Designing a minibinder against IBH1

The target is the transcription factor IBH1 from Epidendroideae.

Target sequence: MQTYHFLRSLTHINLTRPSSPLHRRSRAIRRAAYVSMARAASPRRMWTRAILGRLQLLRRARLLRRRRNYKKKTTISTPHDKLRRLVPGGEEMDFCRLLEETADYAEFLSKQVRIMRSVVDFMEAECRKKEEKV

Starting binder sequence: PSPEEEEEELLKELLRVLMEPFAEKMPEYADEIREAMEAAIRKPPLEVMRALRRGLRAFPKGDPDGFVQALKDIKEAAQ

Predicted structure:
């Protein structure tokens, strides 16, 4: 399911935004990756809800033309605080929950990296074929 | 950097940040922890992630033998 969701999203990005700047296209691809992960994972996971909730907020902010990208200063950083910043929704989790969510999130992130590597390899192979036919 | 490279770097950073608290609490295993995580980054099969999940659950329960076994399982699965 994760592969299907990502490839469908990637096709849509390529069809609707072919002239977009590279940074916008890369951002759209990254967003598609996280949506694909969240859709394939359990809806009961806190990290999946945090991803989907953030995307809904960004969608509404774009429609309203508002800036919401202020960084909050954090207090003194600890090793657990670094982890909380990397895991979606991690700042709202206690430590035991954070570890369980991290293990689940890492599993889907690892799969996503493998999917994206496969796409890159496929695109490189197609580029070689195109050059040979010239 | 490409989106694929960004996601790979995020995965590496996530695993590295996981390692810091365990290496701090178990300094005699710091090198083993690092080697297991680097192996998991390079070849992240399903078995490696299952072993990681077991190890992460063992630590909050105060089960050091279960944690050490999970590190061994990660290294074996990553080969």
């Amino acid at each position: 399911m994760q592969t299907y969701h990502f490839l469908r999203s990637l096709t849509h990005i390529n069809l609707t935004r072919p002239s977009s700047p590279l940074h916008r296209r890369s951002r759209a691809i990254r967003r598609a990756a996280y949506v694909s992960m969240a859709r394939a994972a359990s809806p009961r996971r806190m990290w999946t809800r945090a991803i989907l909730g953030r995307l809904q907020l960004l969608r509404r902010a774009r429609l309203l033309r508002r800036r919401r990208n202020y960084k909050k200063k954090t207090t003194i950083s600890t090793p657990h605080d670094k982890l909380r910043r990397l895991v979606p929704g991690g700042e709202e989790m206690d430590f035991c929950r954070l570890l369980e969510e991290t293990a689940d999130y890492a599993e889907f992130l690892s799969k996503q990296v493998r999917i994206m590597r496969s796409v890159v390899d496929f695109m490189e192979a197609e580029c070689r074929k195109k050059e040979e036919k010239v | 950097p490409s989106p694929e490279e960004e996601e790979e770097e995020l995965l590496k950073e996530l695993l590295r940040v996981l390692m810091e608290p365990f290496a701090e609490k178990m300094p005699e295993y710091a090198d083993e922890i690092r080697e297991a995580m680097e192996a998991a980054i390079r070849k992240p099969p399903l078995e490696v992630m299952r072993a990681l999940r077991r190890g992460l659950r063992a630590f909050p329960k105060g089960d050091p033998d279960g944690f050490v076994q999970a590190l061994k399982d990660i290294k074996e699965a990553a080969q």

All structures and binding outcomes described here are computer predictions, not measurements.

Step 1. R53->T, in helix 3 of the binder, is predicted to destabilize the complex severely relative to the starting design, which is the first baseline. The arginine lies against target A103 and forms salt bridges with target D104 and E107. Threonine is short and uncharged, so it probably leaves this acidic patch without a partner, and the variant has no reliable modelled pose. The substitution is not kept.

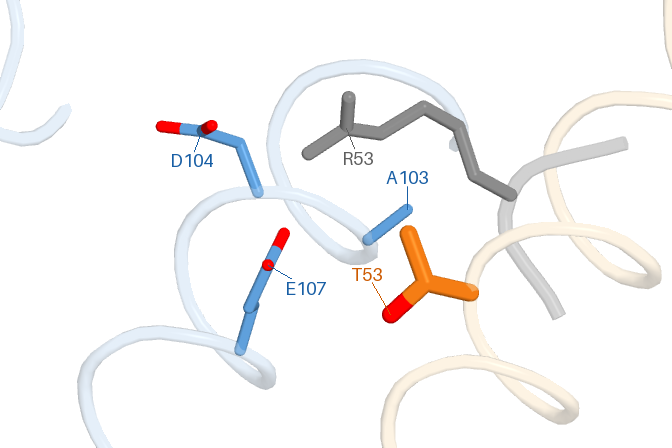
R53->T beside target A103, D104 and E107, with the old side chain in gray, the new one in orange and target residues in blue. Dashes in these pictures mark polar contacts in a single prediction; the text follows the consensus of the predictions, so the two can differ.

Step 2. P60->L, further along helix 3, is computed to be unfavorable. The proline rests against target L99. Leucine is also nonpolar, but it is longer and more flexible, so the compact ring may simply fit this spot better. The variant's placement is too uncertain to confirm that, and P60 stays.

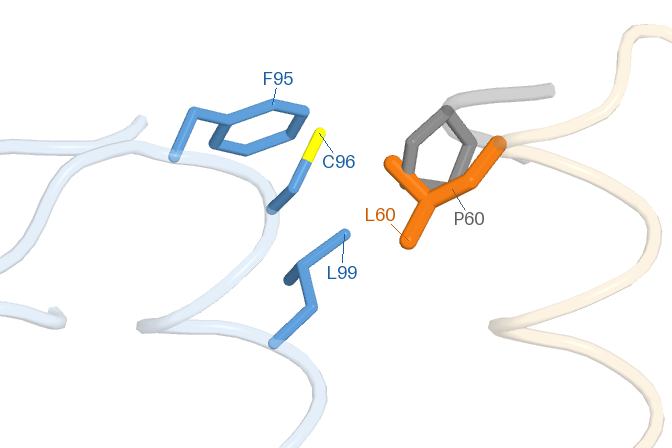
P60->L, shown with target F95, C96 and L99.

Step 3. In the binder's helix 1, L11->D is predicted to be strongly deleterious. The leucine packs against target L109 and S110, whereas the aspartate variant finds no convincing position on the target. Burying a carboxylate means stripping away its water, a cost that these uncharged neighbors are unlikely to repay. The baseline is unchanged.

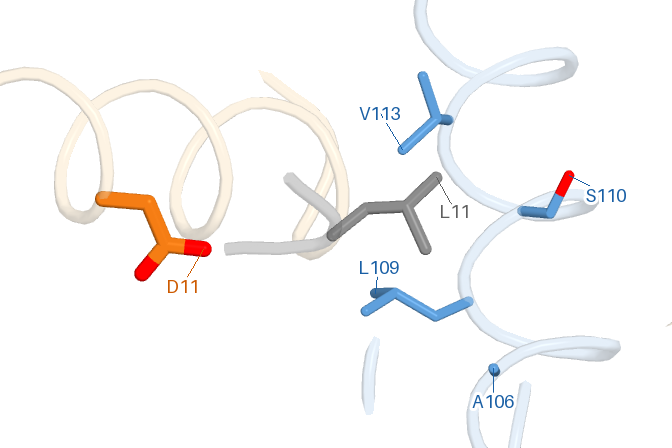
L11->D laid onto the baseline pose, with target A106, L109, S110 and V113.

Step 4. E6->D, near the start of helix 1, is computed to be highly unfavorable. The glutamate both lies along target R30 and forms a salt bridge with it. Aspartate keeps the charge but is one methylene shorter and less suited to a helix. Either difference could matter, though no dependable pose is available to tell them apart. E6 is retained.

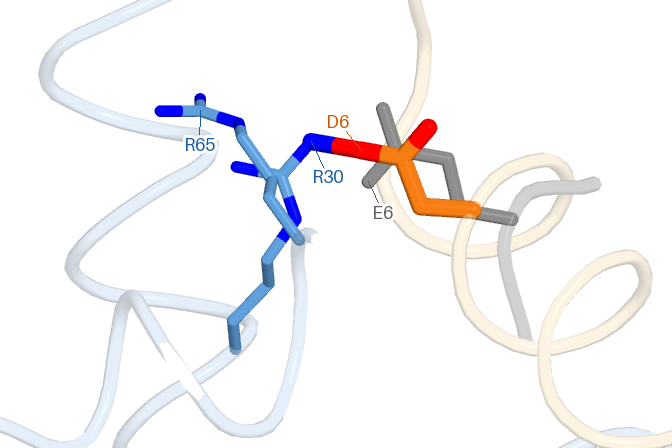
E6->D, shown with target R30 and R65.

Step 5. P44->I, in the binder loop before helix 3, is predicted to destabilize the complex greatly. The backbone of P44 hydrogen-bonds to target S110 and R114. Isoleucine has the same carbonyl to offer, yet the variant cannot be placed with confidence, which suggests that the proline ring holds the loop in a useful shape. The proline stays.

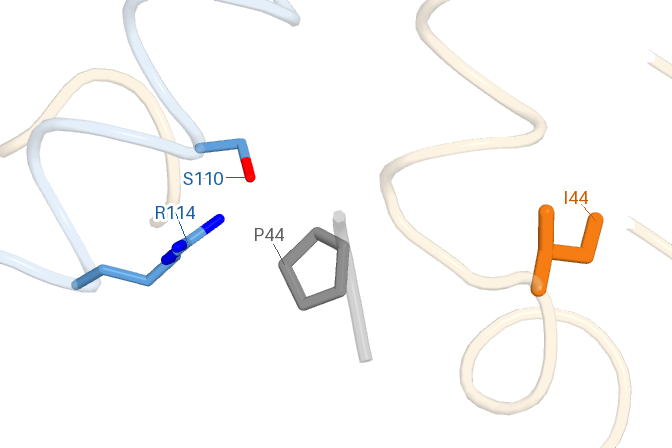
P44->I superimposed on the baseline pose, near target S110 and R114.

Step 6. The helix 1 substitution L14->F is predicted to be strongly deleterious. The leucine sits among target L86, Y105 and A106, touching two helical segments at once. Phenylalanine preserves the hydrophobic character, but its broad, rigid ring may not fit the space between them. Its own contacts remain unresolved, and the baseline keeps L14.

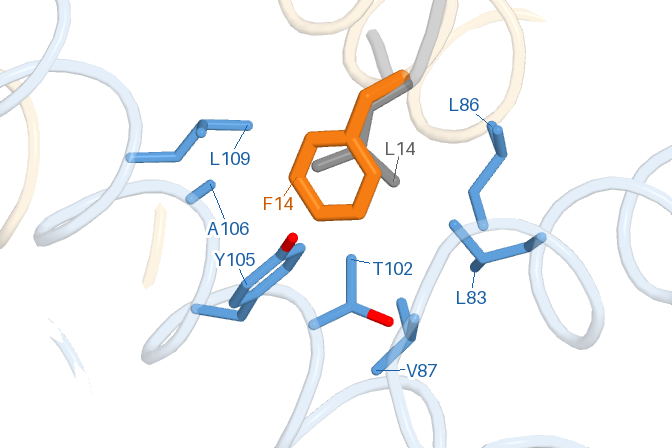
L14->F among target L83, L86, V87, T102, Y105, A106 and L109.

Step 7. L11->P is computed to be very unfavorable. The leucine's packing against target L109 and S110 gives way to a complex with no well-defined arrangement. Proline lacks the backbone NH needed within a helix and probably distorts helix 1. Like aspartate in step 3, it also removes a sizeable nonpolar side chain, which may contribute to both results. L11 remains.

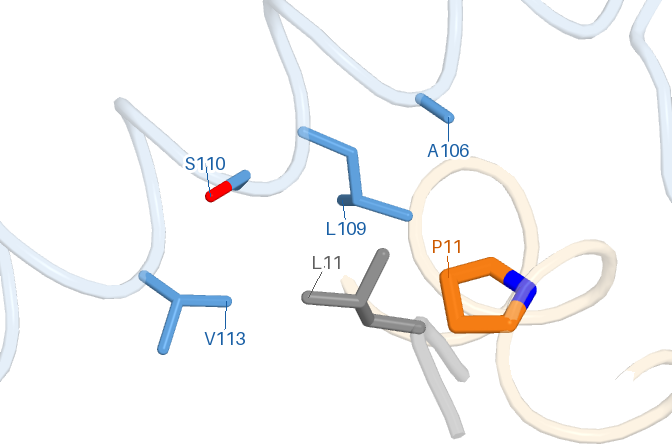
L11->P laid onto the baseline pose, with target A106, L109, S110 and V113.

Step 8. One position earlier in helix 1, L10->W is predicted to destabilize the complex sharply. The leucine contacts target Y34 and L109, while the tryptophan variant yields no trustworthy pose. A plausible reading, as in step 6, is that a large aromatic group crowds a site that leucine already fills. The substitution is dropped.

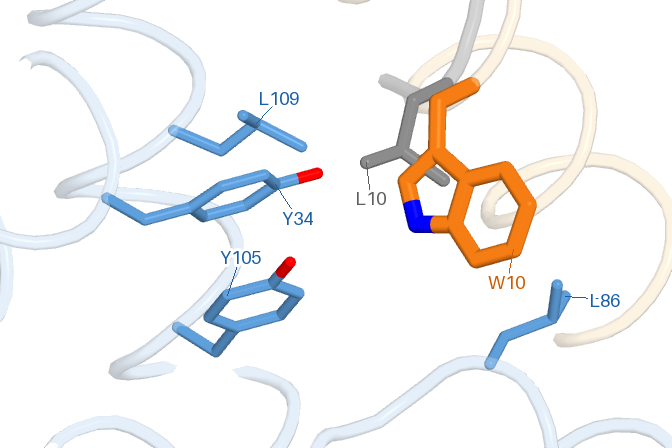
L10->W, shown with target Y34, L86, Y105 and L109.

Step 9. Back in the binder loop, P44->V is predicted to be severely deleterious. Whether the backbone hydrogen bonds to target S110 and R114 survive is unclear, because the variant's position is poorly determined. Valine is smaller than isoleucine yet fares similarly, pointing to the lost ring or their shared beta-branching more than to bulk. P44 is kept.

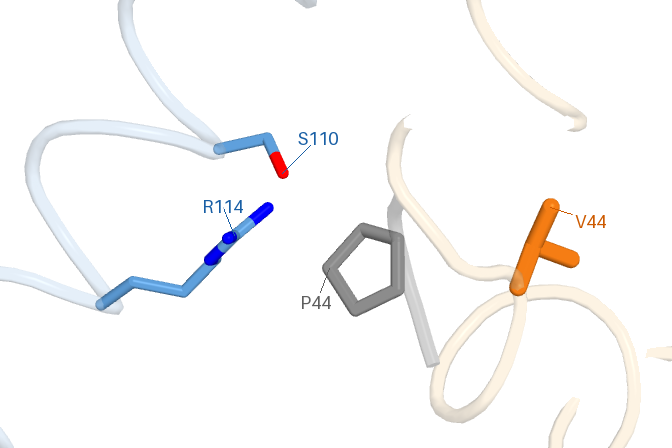
P44->V superimposed on the baseline pose, near target S110 and R114.

Step 10. M49->N, in helix 3, is computed to be strongly unfavorable. Methionine reaches across to the small target residues A106 and S110. The shorter, polar asparagine probably cannot cover that surface as well, although the model gives no firm picture of where it sits. The baseline retains methionine.

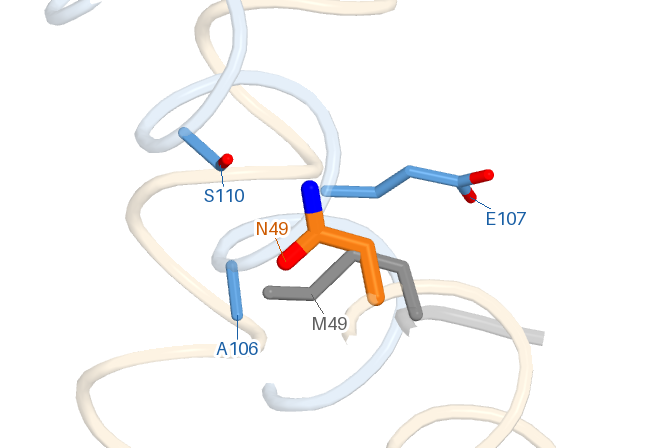
M49->N laid onto the baseline pose, with target A106, E107 and S110.

Step 11. V17->I, in helix 1, is predicted to destabilize the complex. The valine nestles against target K82, L83 and L86. Isoleucine adds only one carbon, so the result hints at a site with little spare room, but without a reliable pose for the variant, crowding remains a guess. V17 stays.

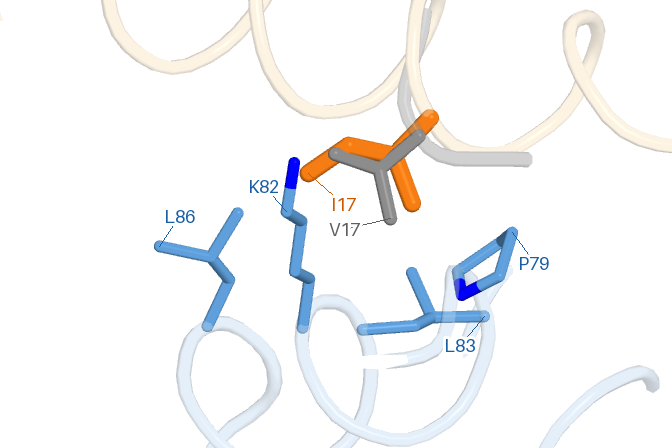
V17->I, shown with target P79, K82, L83 and L86.

Step 12. The helix 3 substitution L56->F is predicted to be highly deleterious. The leucine lies on target A103, whose small side chain lets a neighboring helix come close. A phenyl ring might hold the helices apart, though the variant's contacts cannot be read with confidence. The starting design is still the baseline.

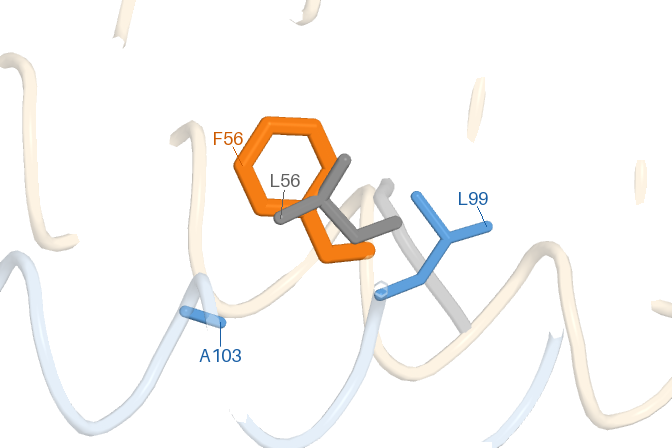
L56->F beside target L99 and A103.

Step 13. At the beginning of helix 1, P3->D is computed to be very unfavorable. The proline touches target S26 and I29, and no credible binding arrangement emerges with aspartate. Since aspartate is usually comfortable in a helix's first turn, lost nonpolar packing seems a likelier cause than a damaged helix. The substitution is set aside.

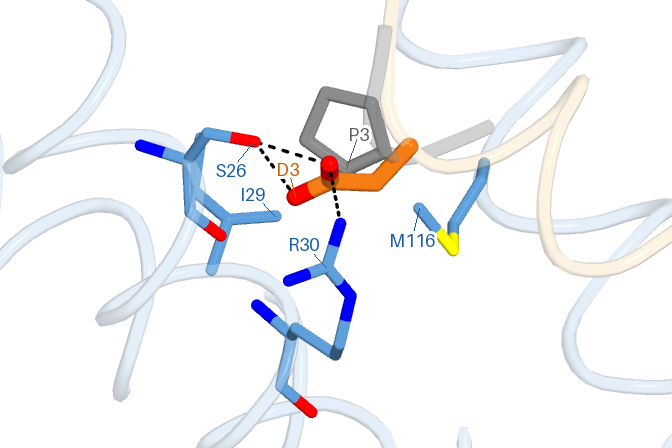
P3->D, shown with target S26, I29, R30 and M116.

Step 14. P21->I, toward the far end of helix 1, is predicted to stabilize the complex greatly. Proline touches only target P79, whereas isoleucine reaches P79, H80 and L83. The larger side chain probably fills out this patch, and removing a proline may also make the helix more regular. Elsewhere, binder E7, L11 and L14 gain contacts with target Q112, A106 and L83, respectively, while binder P3 and L14 lose theirs with target I29 and Y105. A potentially repulsive approach between binder R57 and target R45 also disappears. This variant becomes the baseline.

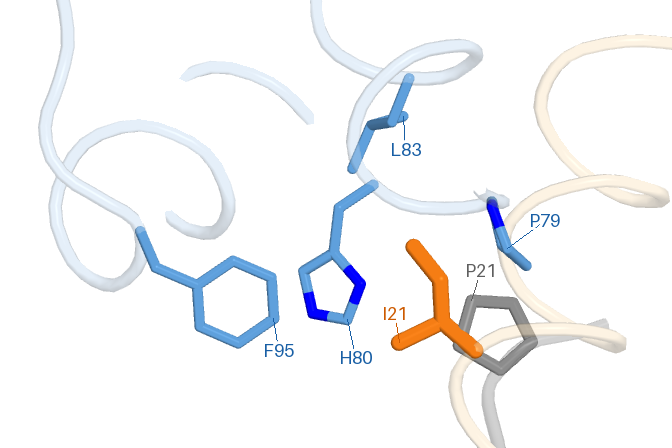
P21->I, shown with target P79, H80, L83 and F95.

Step 15. Added to the I21 baseline, the loop substitution P45->Q is predicted to be beneficial. Both proline and glutamine only graze target S110, and binder E7, R53 and P60 lose packing against target Q112, D104 and C96, respectively. The contacts therefore do not explain the gain, which might come from a more relaxed loop. Q45 is carried forward with I21.

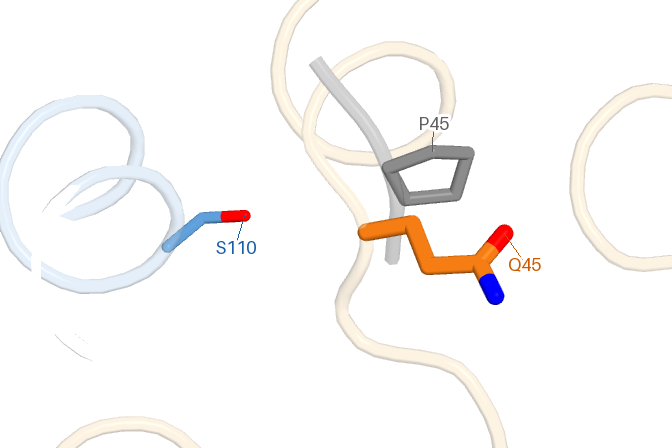
P45->Q beside target S110.

Step 16. L46->A, at the start of helix 3, is predicted to be neutral. Leucine packs against target E107 and K111, and its backbone hydrogen-bonds to target S110. Alanine keeps the hydrogen bond and the K111 contact but loses E107, which now forms a salt bridge with binder R50. Either these changes offset each other or the leucine's bulk matters little. The baseline keeps L46.

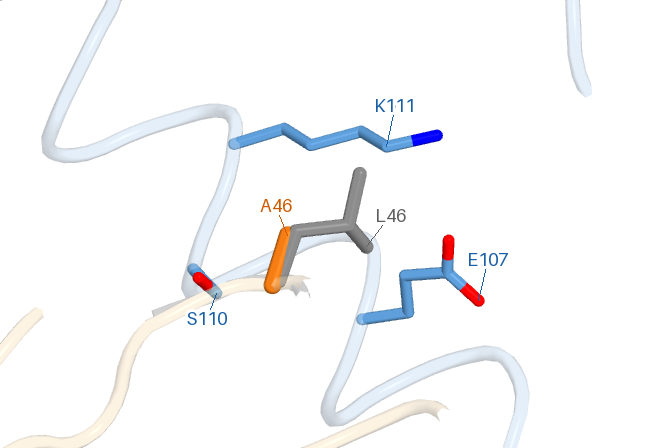
L46->A, shown with target E107, S110 and K111.

Step 17. In helix 1, E7->L is computed to be favorable. The baseline glutamate packs against target M116, whereas leucine meets target Y34, L109 and Q112. This largely nonpolar patch probably accommodates leucine more readily than a charge. Binder L14 regains target Y105 but loses L83, T102 and A106. Binder R50 forms a salt bridge with target E107, and binder R53 comes near the like-charged target R45. The substitution joins the baseline.

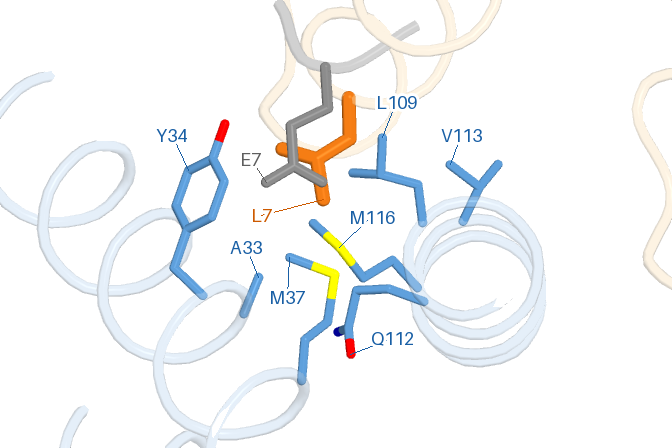
E7->L among target A33, Y34, M37, L109, Q112, V113 and M116.

The best design of the series combines E7->L, P21->I and P45->Q. Its interface is modelled with confidence, and it is predicted to form a much more stable complex than the starting design.

Final binder sequence: PSPEEELEELLKELLRVLMEIFAEKMPEYADEIREAMEAAIRKPQLEVMRALRRGLRAFPKGDPDGFVQALKDIKEAAQ

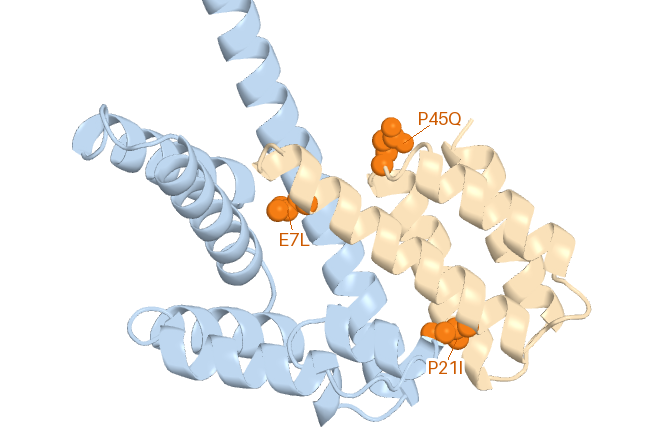
The final complex, with the target in pale blue, the binder in pale orange and the substituted side chains L7, I21 and Q45 as orange spheres.

Against IBH1, the predictions favor an aliphatic stripe along binder helix 1. L7, L10 and L11 gather around target L109, while L14, V17, L18 and I21 cover the region around target P79, L83 and L86. Leucine is preferred to glutamate at position 7, and isoleucine is strongly preferred to proline at 21. Flanking the stripe, binder E6, E8 and E20 pair with target R30, R117 and K82, although only position 6 is tested, and there charge alone is not enough.

On helix 3, the predictions favor nonpolar M49 and L56 against target A106 and A103, and a long, positive side chain at 53 facing target E100, D104 and E107. Position 46 tolerates alanine. Binder prolines need individual judgment: those at 3, 44 and 60 outperform every replacement tried, while those at 21 and 45 are better replaced.

The changes to avoid, by these predictions, are aromatic rings at binder positions 10, 14 and 56, extra bulk at 17, aspartate or proline at 11, and short polar side chains at 6, 49 and 53. Hydrophobicity appears to help only where the side chain's size and shape also match the target surface.